# A nanobody against a RelE/ParE family toxin

The target is a type II toxin-antitoxin system RelE/ParE family toxin from Pseudomonadota, and the binder is a 113-residue nanobody.

Target sequence: MSRVQARLRPAAREDVLSEVRYYRREAGVVVAQRLRDVIQAALEQLEQQPSIGSPNLGATLQVQGLRTWRLDGFPLSIWYFPRGDHLDVVRLVGHRQDAYAVQLLLESDP

Starting nanobody: QVQLQESGGGLVQPGGSLRLSCAASGTINSFHIAGWYRQAPGKERELVASILSNGRADYAESVEGRFTISRDNVKNTLYLQMNSLKPEDTAMYYCRDLLTNSWGQGTQVTVSS

Here is the predicted structure of the unmutated complex.
Amino acid sequence: MSRVQARLRPAAREDVLSEVRYYRREAGVVVAQRLRDVIQAALEQLEQQPSIGSPNLGATLQVQGLRTWRLDGFPLSIWYFPRGDHLDVVRLVGHRQDAYAVQLLLESDP
Amino acid sequence: QVQLQESGGGLVQPGGSLRLSCAASGTINSFHIAGWYRQAPGKERELVASILSNGRADYAESVEGRFTISRDNVKNTLYLQMNSLKPEDTAMYYCRDLLTNSWGQGTQVTVSS
Repeated sequence: MSRVQARLRPAAREDVLSEVRYYRREAGVVVAQRLRDVIQAALEQLEQQPSIGSPNLGATLQVQGLRTWRLDGFPLSIWYFPRGDHLDVVRLVGHRQDAYAVQLLLESDP
Repeated sequence: QVQLQESGGGLVQPGGSLRLSCAASGTINSFHIAGWYRQAPGKERELVASILSNGRADYAESVEGRFTISRDNVKNTLYLQMNSLKPEDTAMYYCRDLLTNSWGQGTQVTVSS
């Protein structure tokens, strides 16, 4: 089984930058660096096993193919679509938002 | 739901010590990433110290060498050992569990002669 390459959309790239800056401000450099490391490890794992992310949110929101993967030790999840030849990383989303707020991020009608 | 409760604050003379505790309760209790913050009257809340689940910690420059953050995984409790206290350390101190984004109610520390 071939390993696929993660491709971060501009919004996902901005989410990562925003979360790293937030954690640097809120919890310091050590925590911010840990976040970078955990994101990298998660992307590498998903590149090897694209189907391990949960399909549950996608099913709830009726967004076909959407999967989510929870970061170890942070209240954040990677939102992505496995596209066969690559991993389409669309957002990095915080768990502080409830399901209603998550639907708004996906343009779901509240 | 995670509930956080600080204790151990009080009045102390300059040069003194206090140990703050933050007990977590609820069905899911974890300080995977956590911190202590403080807010003096008329000032913005600031980070004092943070800690990761592996024990690595970060400190505000103003408290480094004097304060130590730690956690007890068995008691599900976060600590802040505060030594060599100064009047400028006077503030309301809050704990935060960043995984659940939960805050305690605060405990007052007053350093005054």

All structures and binding outcomes here are computed predictions, and none comes from an assay. Residues are numbered sequentially along each chain, without an antibody numbering scheme.

The starting design sits across a mostly helical stretch of the target, Y22 to R34, and a loop carrying F74 and P75. In CDR1, binder I33 bridges the two regions by packing against target V31 and F74. In CDR2, binder L52 and R56 cover target V30, V31 and R34, while S50 and D58 hydrogen-bond to the target backbone. Framework residues Y37 and L47 meet target E26 and A27. In CDR3, binder R96 engages target Y22 and E26, L98 rests on Y23, and L99 lies against F74 and P75.

Every mutation is made in the nanobody. Each candidate is built from, and compared with, the best design so far, called the reference.

## L52Y and D58E

Predicted binding under L52Y and D58E is severely impaired. In the reference, L52 packs against target V31 and R34, and D58 accepts hydrogen bonds from the backbone of target V29 and V30. The candidate has no reliable pose. Both side chains grow, so crowding is plausible, but this pair cannot show which is responsible.

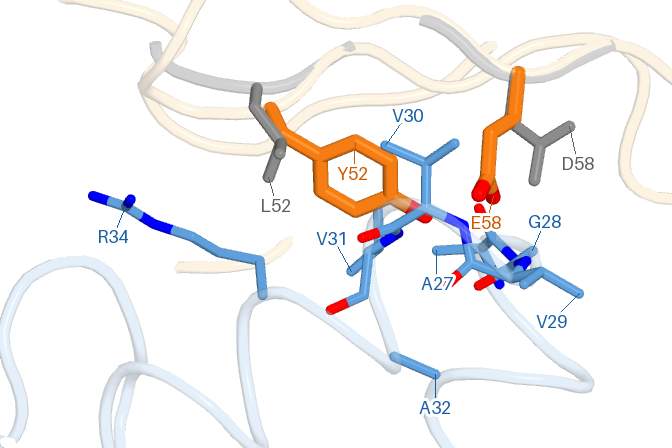
L52Y and D58E overlaid on the reference pose near target G28 to R34, with old side chains gray, new ones orange and target residues blue. Dashes in these pictures mark polar contacts in a single prediction; only those that persist from model to model count as bonds in the text.

## L98F and N101K

L98F and N101K are expected to leave the binder holding the target far less tightly. L98 rests on target Y23, whereas N101 only grazes the target's own R96. The new complex cannot be placed with confidence. A rigid ring may fit poorly beside Y23, or the lysine may be repelled by that arginine.

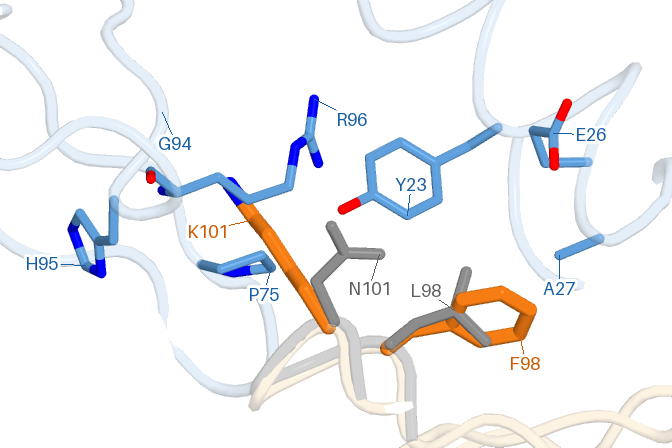
L98F and N101K overlaid on the reference pose, with target Y23, P75 and R96.

## D58L and L98Q

The predicted effect of D58L and L98Q on binding is strongly negative, and no dependable pose emerges. Leucine cannot accept the hydrogen bonds that D58 takes from the target backbone, and glutamine brings a polar amide to a nonpolar contact with target Y23. Either mismatch could suffice.

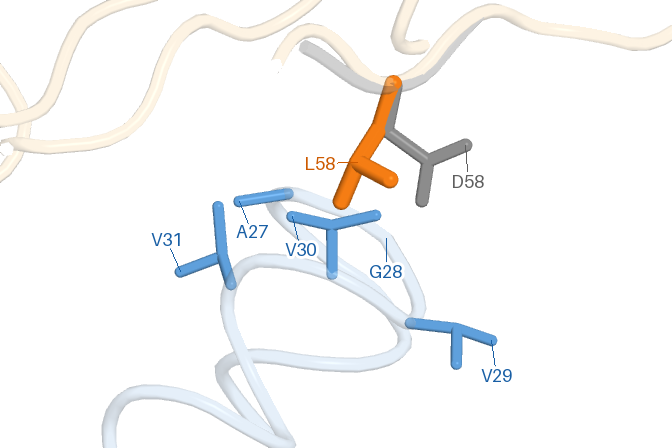
D58L overlaid on the reference pose beside target A27 to V31.

## L99A

With L99A in place, the binder is predicted to outperform the reference. Leucine packs against target F74 and P75, while alanine only brushes G73 and P75. Since less side-chain contact accompanies a better result, a small residue may let CDR3 settle more comfortably against this target loop. L99A is carried forward.

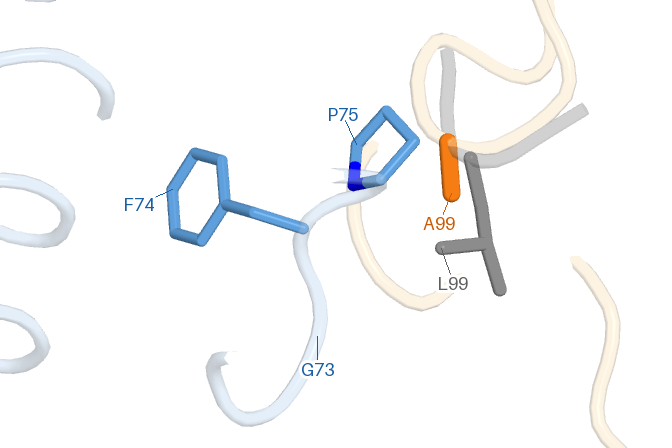
L99A beside target G73, F74 and P75.

## H32R

In simulations of the complex, the H32R variant is predicted to bind less favorably than the reference. The CDR1 histidine grazes target G73, whereas the arginine grazes P75 and H95, and the pose shifts. Binder I33 trades target V31 for Y23 and P75, L52 gains G73, and S50 loses both its packing and its hydrogen bond at A27. The new contacts apparently fail to repay those losses.

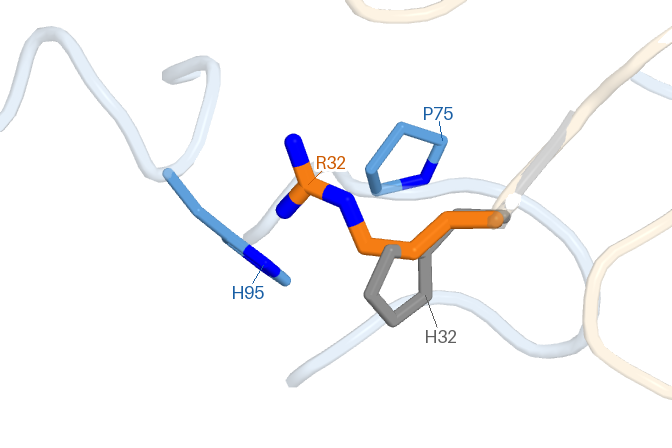
H32R near target P75 and H95, with the earlier binder overlaid on the new pose.

## D58N and L98K

Binding under D58N and L98K is predicted to be greatly impaired, with no trustworthy pose. Asparagine keeps the shape of D58 but lacks the charge that suits the backbone NH groups of target V29 and V30. Lysine adds a charge where L98 packs on target Y23. Their effects cannot be separated.

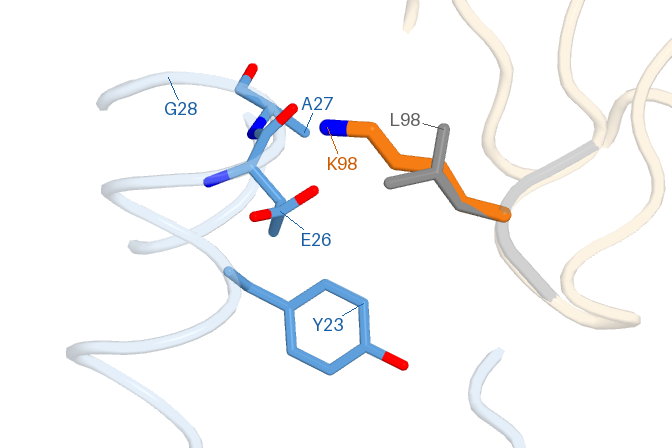
L98K overlaid on the reference pose near target Y23, E26 and A27.

## L52V and L98M

L52V and L98M are expected to leave the binder gripping the target more tightly. V52 keeps leucine's contacts with target V30, V31 and R34. M98 exchanges firm packing on target Y23 for light touches on Y23, A27 and G73 to P75.

Elsewhere, binder I33 gains packing on target G73, and A99 forms a backbone-to-backbone hydrogen bond with it. Binder S50 loses its packing on target A27, and binder R96 its salt bridge to E26. A closer fit to the target loop may outweigh these losses, though neither mutation can take the credit alone. Both join the reference.

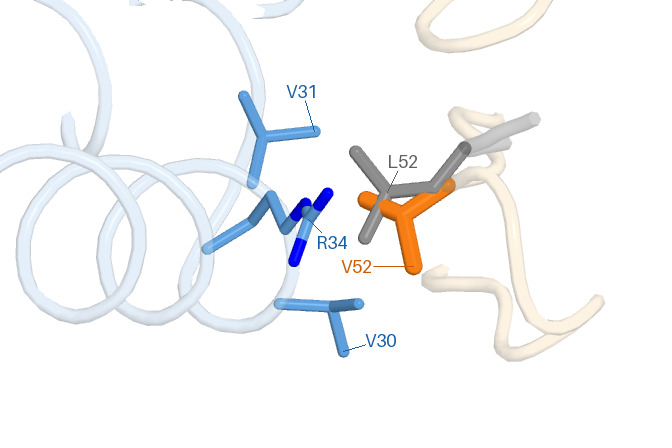
L52V beside target V30, V31 and R34.

## R96M and A99Y

The computed effect of R96M and A99Y on binding is sharply negative, leaving the pose unresolved. Methionine cannot reproduce the hydrogen bond from binder R96 to target Y22. A99 now lies against target G73, its backbone bonded to both G73 and R70, so a tyrosine ring may also lack room.

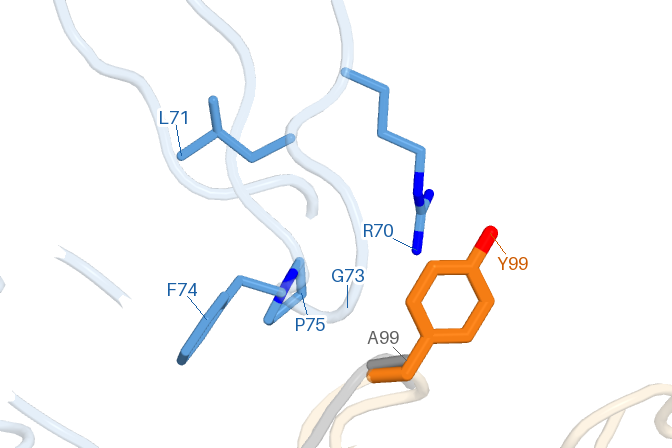
A99Y overlaid on the reference pose near target R70 and G73 to P75.

## I33V and R96F

With I33V and R96F in place, the binder is expected to fall far short of the reference, and no convincing pose is found. Valine trims one carbon from the side chain that packs on target V31, G73 and F74. Phenylalanine removes the hydrogen-bond donor facing target Y22, chemically the more drastic change.

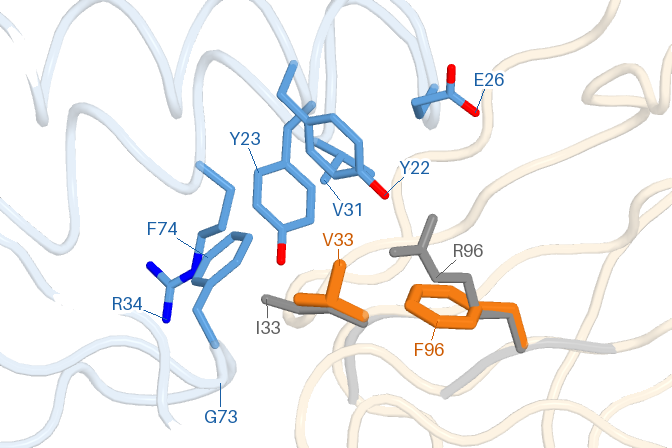
I33V and R96F overlaid on the reference pose, with target Y22, V31, G73 and F74.

## S53R and R56H

In the modelled complex, the S53R and R56H variant is predicted to bind less favorably than the reference. Position 53 only grazes target R34 before and after, but now brings a like charge near it. H56 keeps just a light touch on target V30, where R56 packs. Repulsion or the reduced packing could contribute.

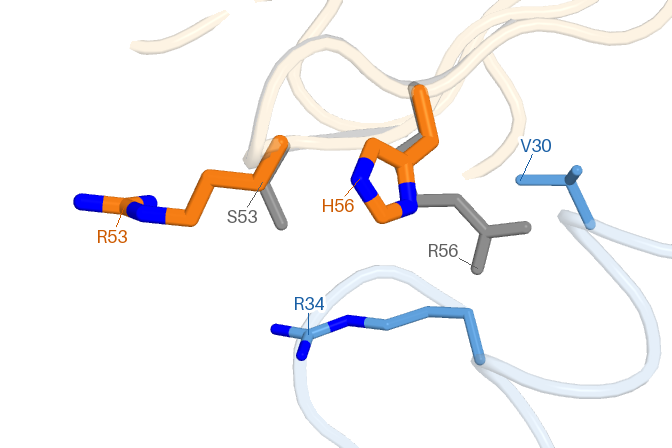
S53R and R56H beside target V30 and R34.

## H32R with V52 and M98 present

Predicted binding under H32R is heavily impaired in this background. H32 has no steady target contact in the reference, yet the arginine variant yields no reliable pose. Lost contacts do not explain this, although arginine here has now fared poorly twice as a lone mutation.

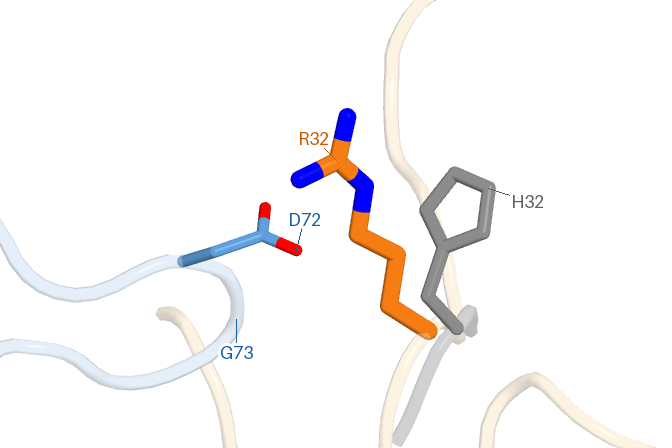
H32R overlaid on the reference pose near target D72 and G73.

## A99K and N101Q

A99K and N101Q are predicted to leave the binder attached much less tightly. No pose can be assigned with confidence. N101 only skims target P75 and R96, so suspicion falls more on the lysine, which puts length and positive charge where A99 approaches target G73 and R70.

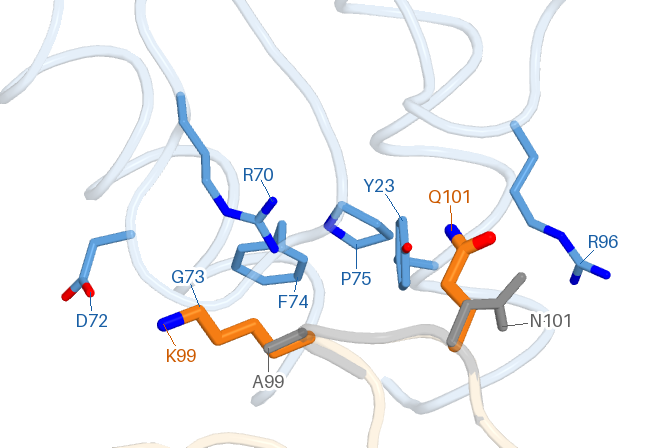
A99K and N101Q overlaid on the reference pose, with target R70, G73, P75 and R96.

## S50G and S53Y

The predicted effect of S50G and S53Y on binding is negative. Glycine gives up the serine's hydrogen bond to the backbone of target A27. Y53 packs on target R34, which S53 only grazes, but binder R56 loses its packing on V30 and D58 its packing on G28. The added aromatic contact seems not to compensate for a looser CDR2.

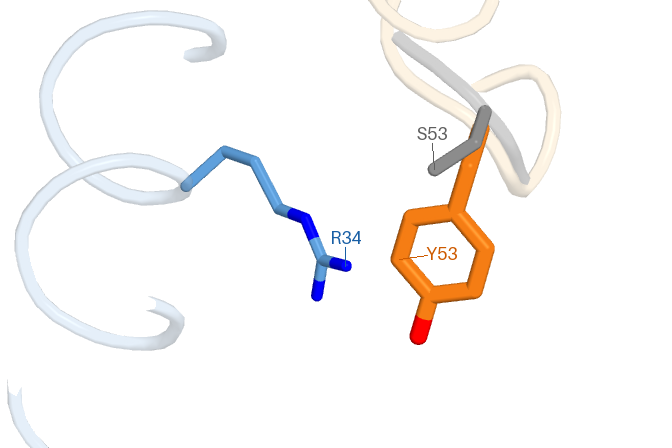
S53Y beside target R34.

## A57N and D58E

With A57N and D58E in place, the binder roughly matches the reference in predicted binding. N57 loses alanine's faint contact with target V30. E58 keeps the hydrogen bonds to the backbone of target V29 and V30, while packing on G28 and V29 instead of G28 and V30. The backbone of binder S53 gains a hydrogen bond to target R34.

Either carboxylate evidently serves here, which points to L52Y as the likelier problem in the first candidate. The reference is unchanged.

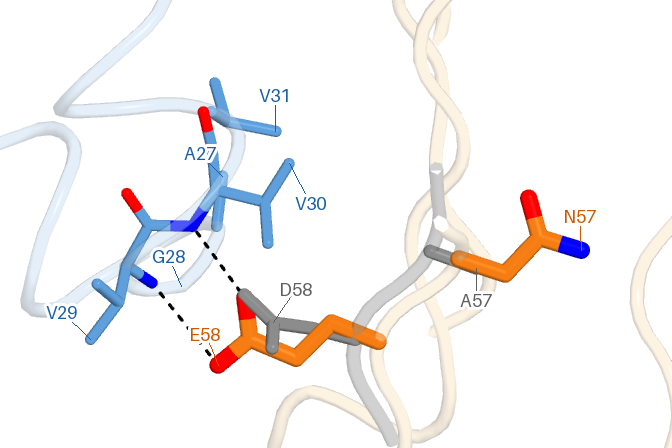
D58E and A57N beside target A27 to V31.

## V52Y and A57V

In simulations, the V52Y and A57V variant is predicted to bind far less favorably than the reference and lacks a dependable pose. V52 fits against target V30, V31 and R34, while A57 just reaches V30. A57V is not tested alone, but a second large loss with Y52 suggests that this patch cannot accommodate the ring.

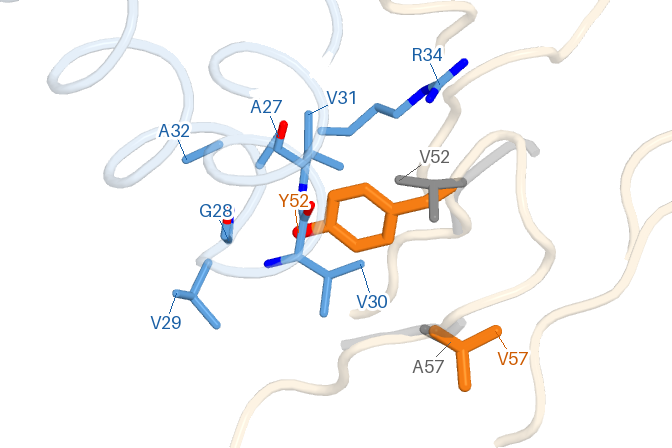
V52Y and A57V overlaid on the reference pose near target V30, V31 and R34.

## I33P and R96K

Binding under I33P and R96K is predicted to be badly impaired, and the pose is uncertain. Proline constrains the CDR1 backbone where I33 packs on target V31, G73 and F74. Lysine keeps the charge of binder R96 but may lack the reach and geometry to bond with target Y22.

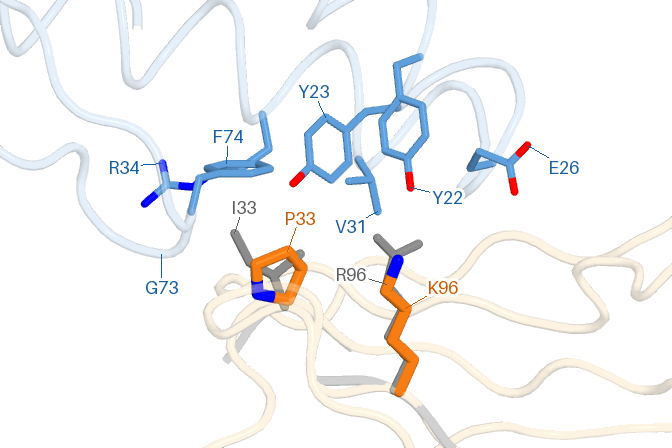
I33P and R96K overlaid on the reference pose, with target Y22, V31, G73 and F74.

## S53R and R96F

S53R and R96F are expected to leave the binder holding on far more weakly, again without a credible pose. R53 brings positive charge toward target R34, and F96 cannot hydrogen-bond to target Y22. Every replacement of binder R96 accompanies a large loss, though always alongside another mutation.

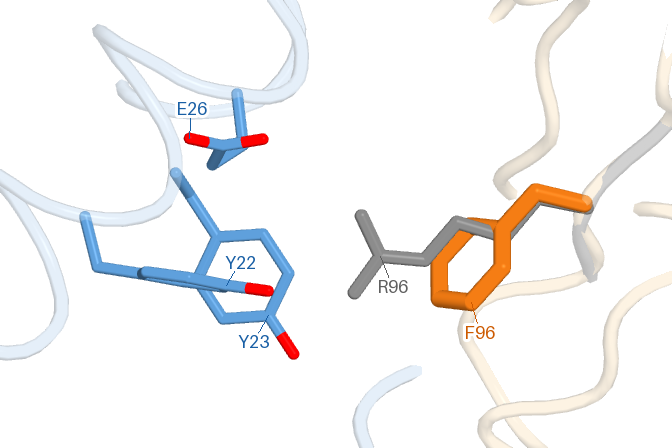
R96F overlaid on the reference pose beside target Y22, Y23 and E26.

## S50W and A99W

The computed effect of S50W and A99W on binding is strongly negative, with no reliable placement of the binder. S50 bonds to the backbone of target A27, and A99 to that of G73. Both approaches are close, so either tryptophan could force the surfaces apart.

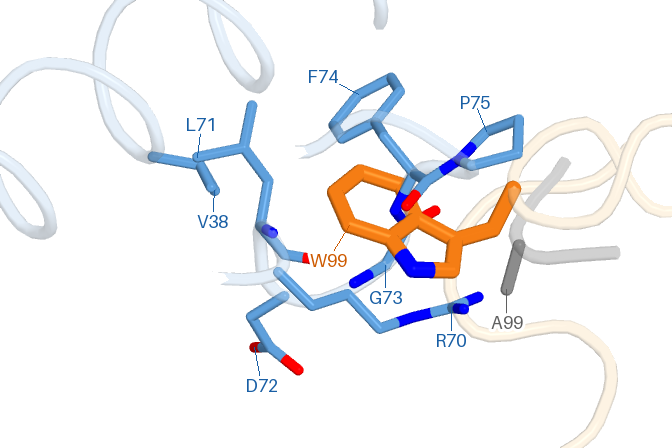
A99W overlaid on the reference pose near target R70 to P75.

## I33V and R56E

With I33V and R56E in place, the binder is predicted to surpass the reference. V33 retains the packing on target V31, G73 and F74, implicating R96F in the earlier loss with I33V. E56 only brushes target V30, where R56 packs, and binder Y37 loses its packing on E26.

The contacts do not explain the gain. A negative charge may suit the neighborhood of target R34, but neither mutation is isolated. Both are kept.

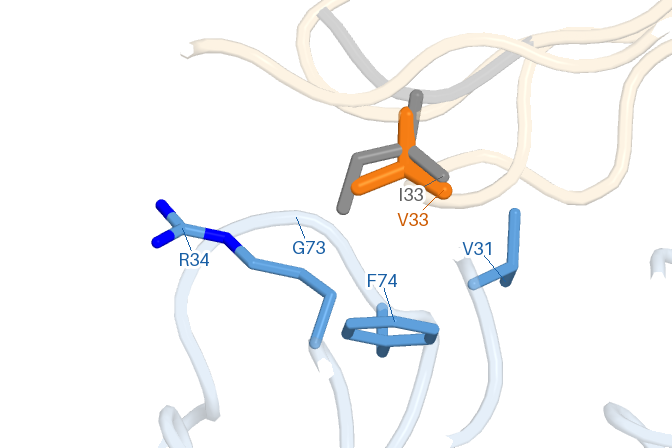
I33V beside target V31, R34, G73 and F74.

## The resulting design

The best design overall carries I33V, L52V, R56E, L98M and L99A. Its predicted binding is far better than that of the start, with moderate confidence in the modelled interface.

Final sequence: QVQLQESGGGLVQPGGSLRLSCAASGTINSFHVAGWYRQAPGKERELVASIVSNGEADYAESVEGRFTISRDNVKNTLYLQMNSLKPEDTAMYYCRDMATNSWGQGTQVTVSS

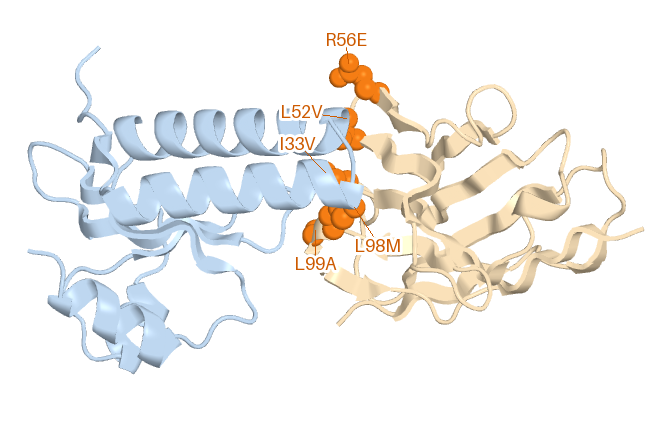
The final complex, with the target pale blue, the binder pale orange and side chains that differ from the start as orange spheres.

## What the target asks of a binder

The predictions favor compact nonpolar side chains on the target's exposed hydrophobic surface. Binder V33 spans target V31, G73 and F74, V52 covers V30, V31 and R34, and L47 rests on A27. Alanine suits position 99, probably by letting the binder backbone approach target R70 and G73. Methionine at 98 is compatible with this fit.

Around that packing, the models favor precise hydrogen bonds. Binder Y37 and S50 bond to the backbone of target E26 and A27, and an aspartate or glutamate at 58 to that of V29 and V30. Serine at 53 bonds to target R34, and arginine at 96 to Y22. Glutamate at 56 is accommodated despite little direct contact.

The predictions disfavor arginine at binder position 32. On the less certain evidence of paired mutations, they also disfavor large side chains at 50 and 99, tyrosine at 52, proline at 33, arginine at 53, an uncharged residue at 58, phenylalanine, glutamine or lysine at 98, and replacement of binder R96.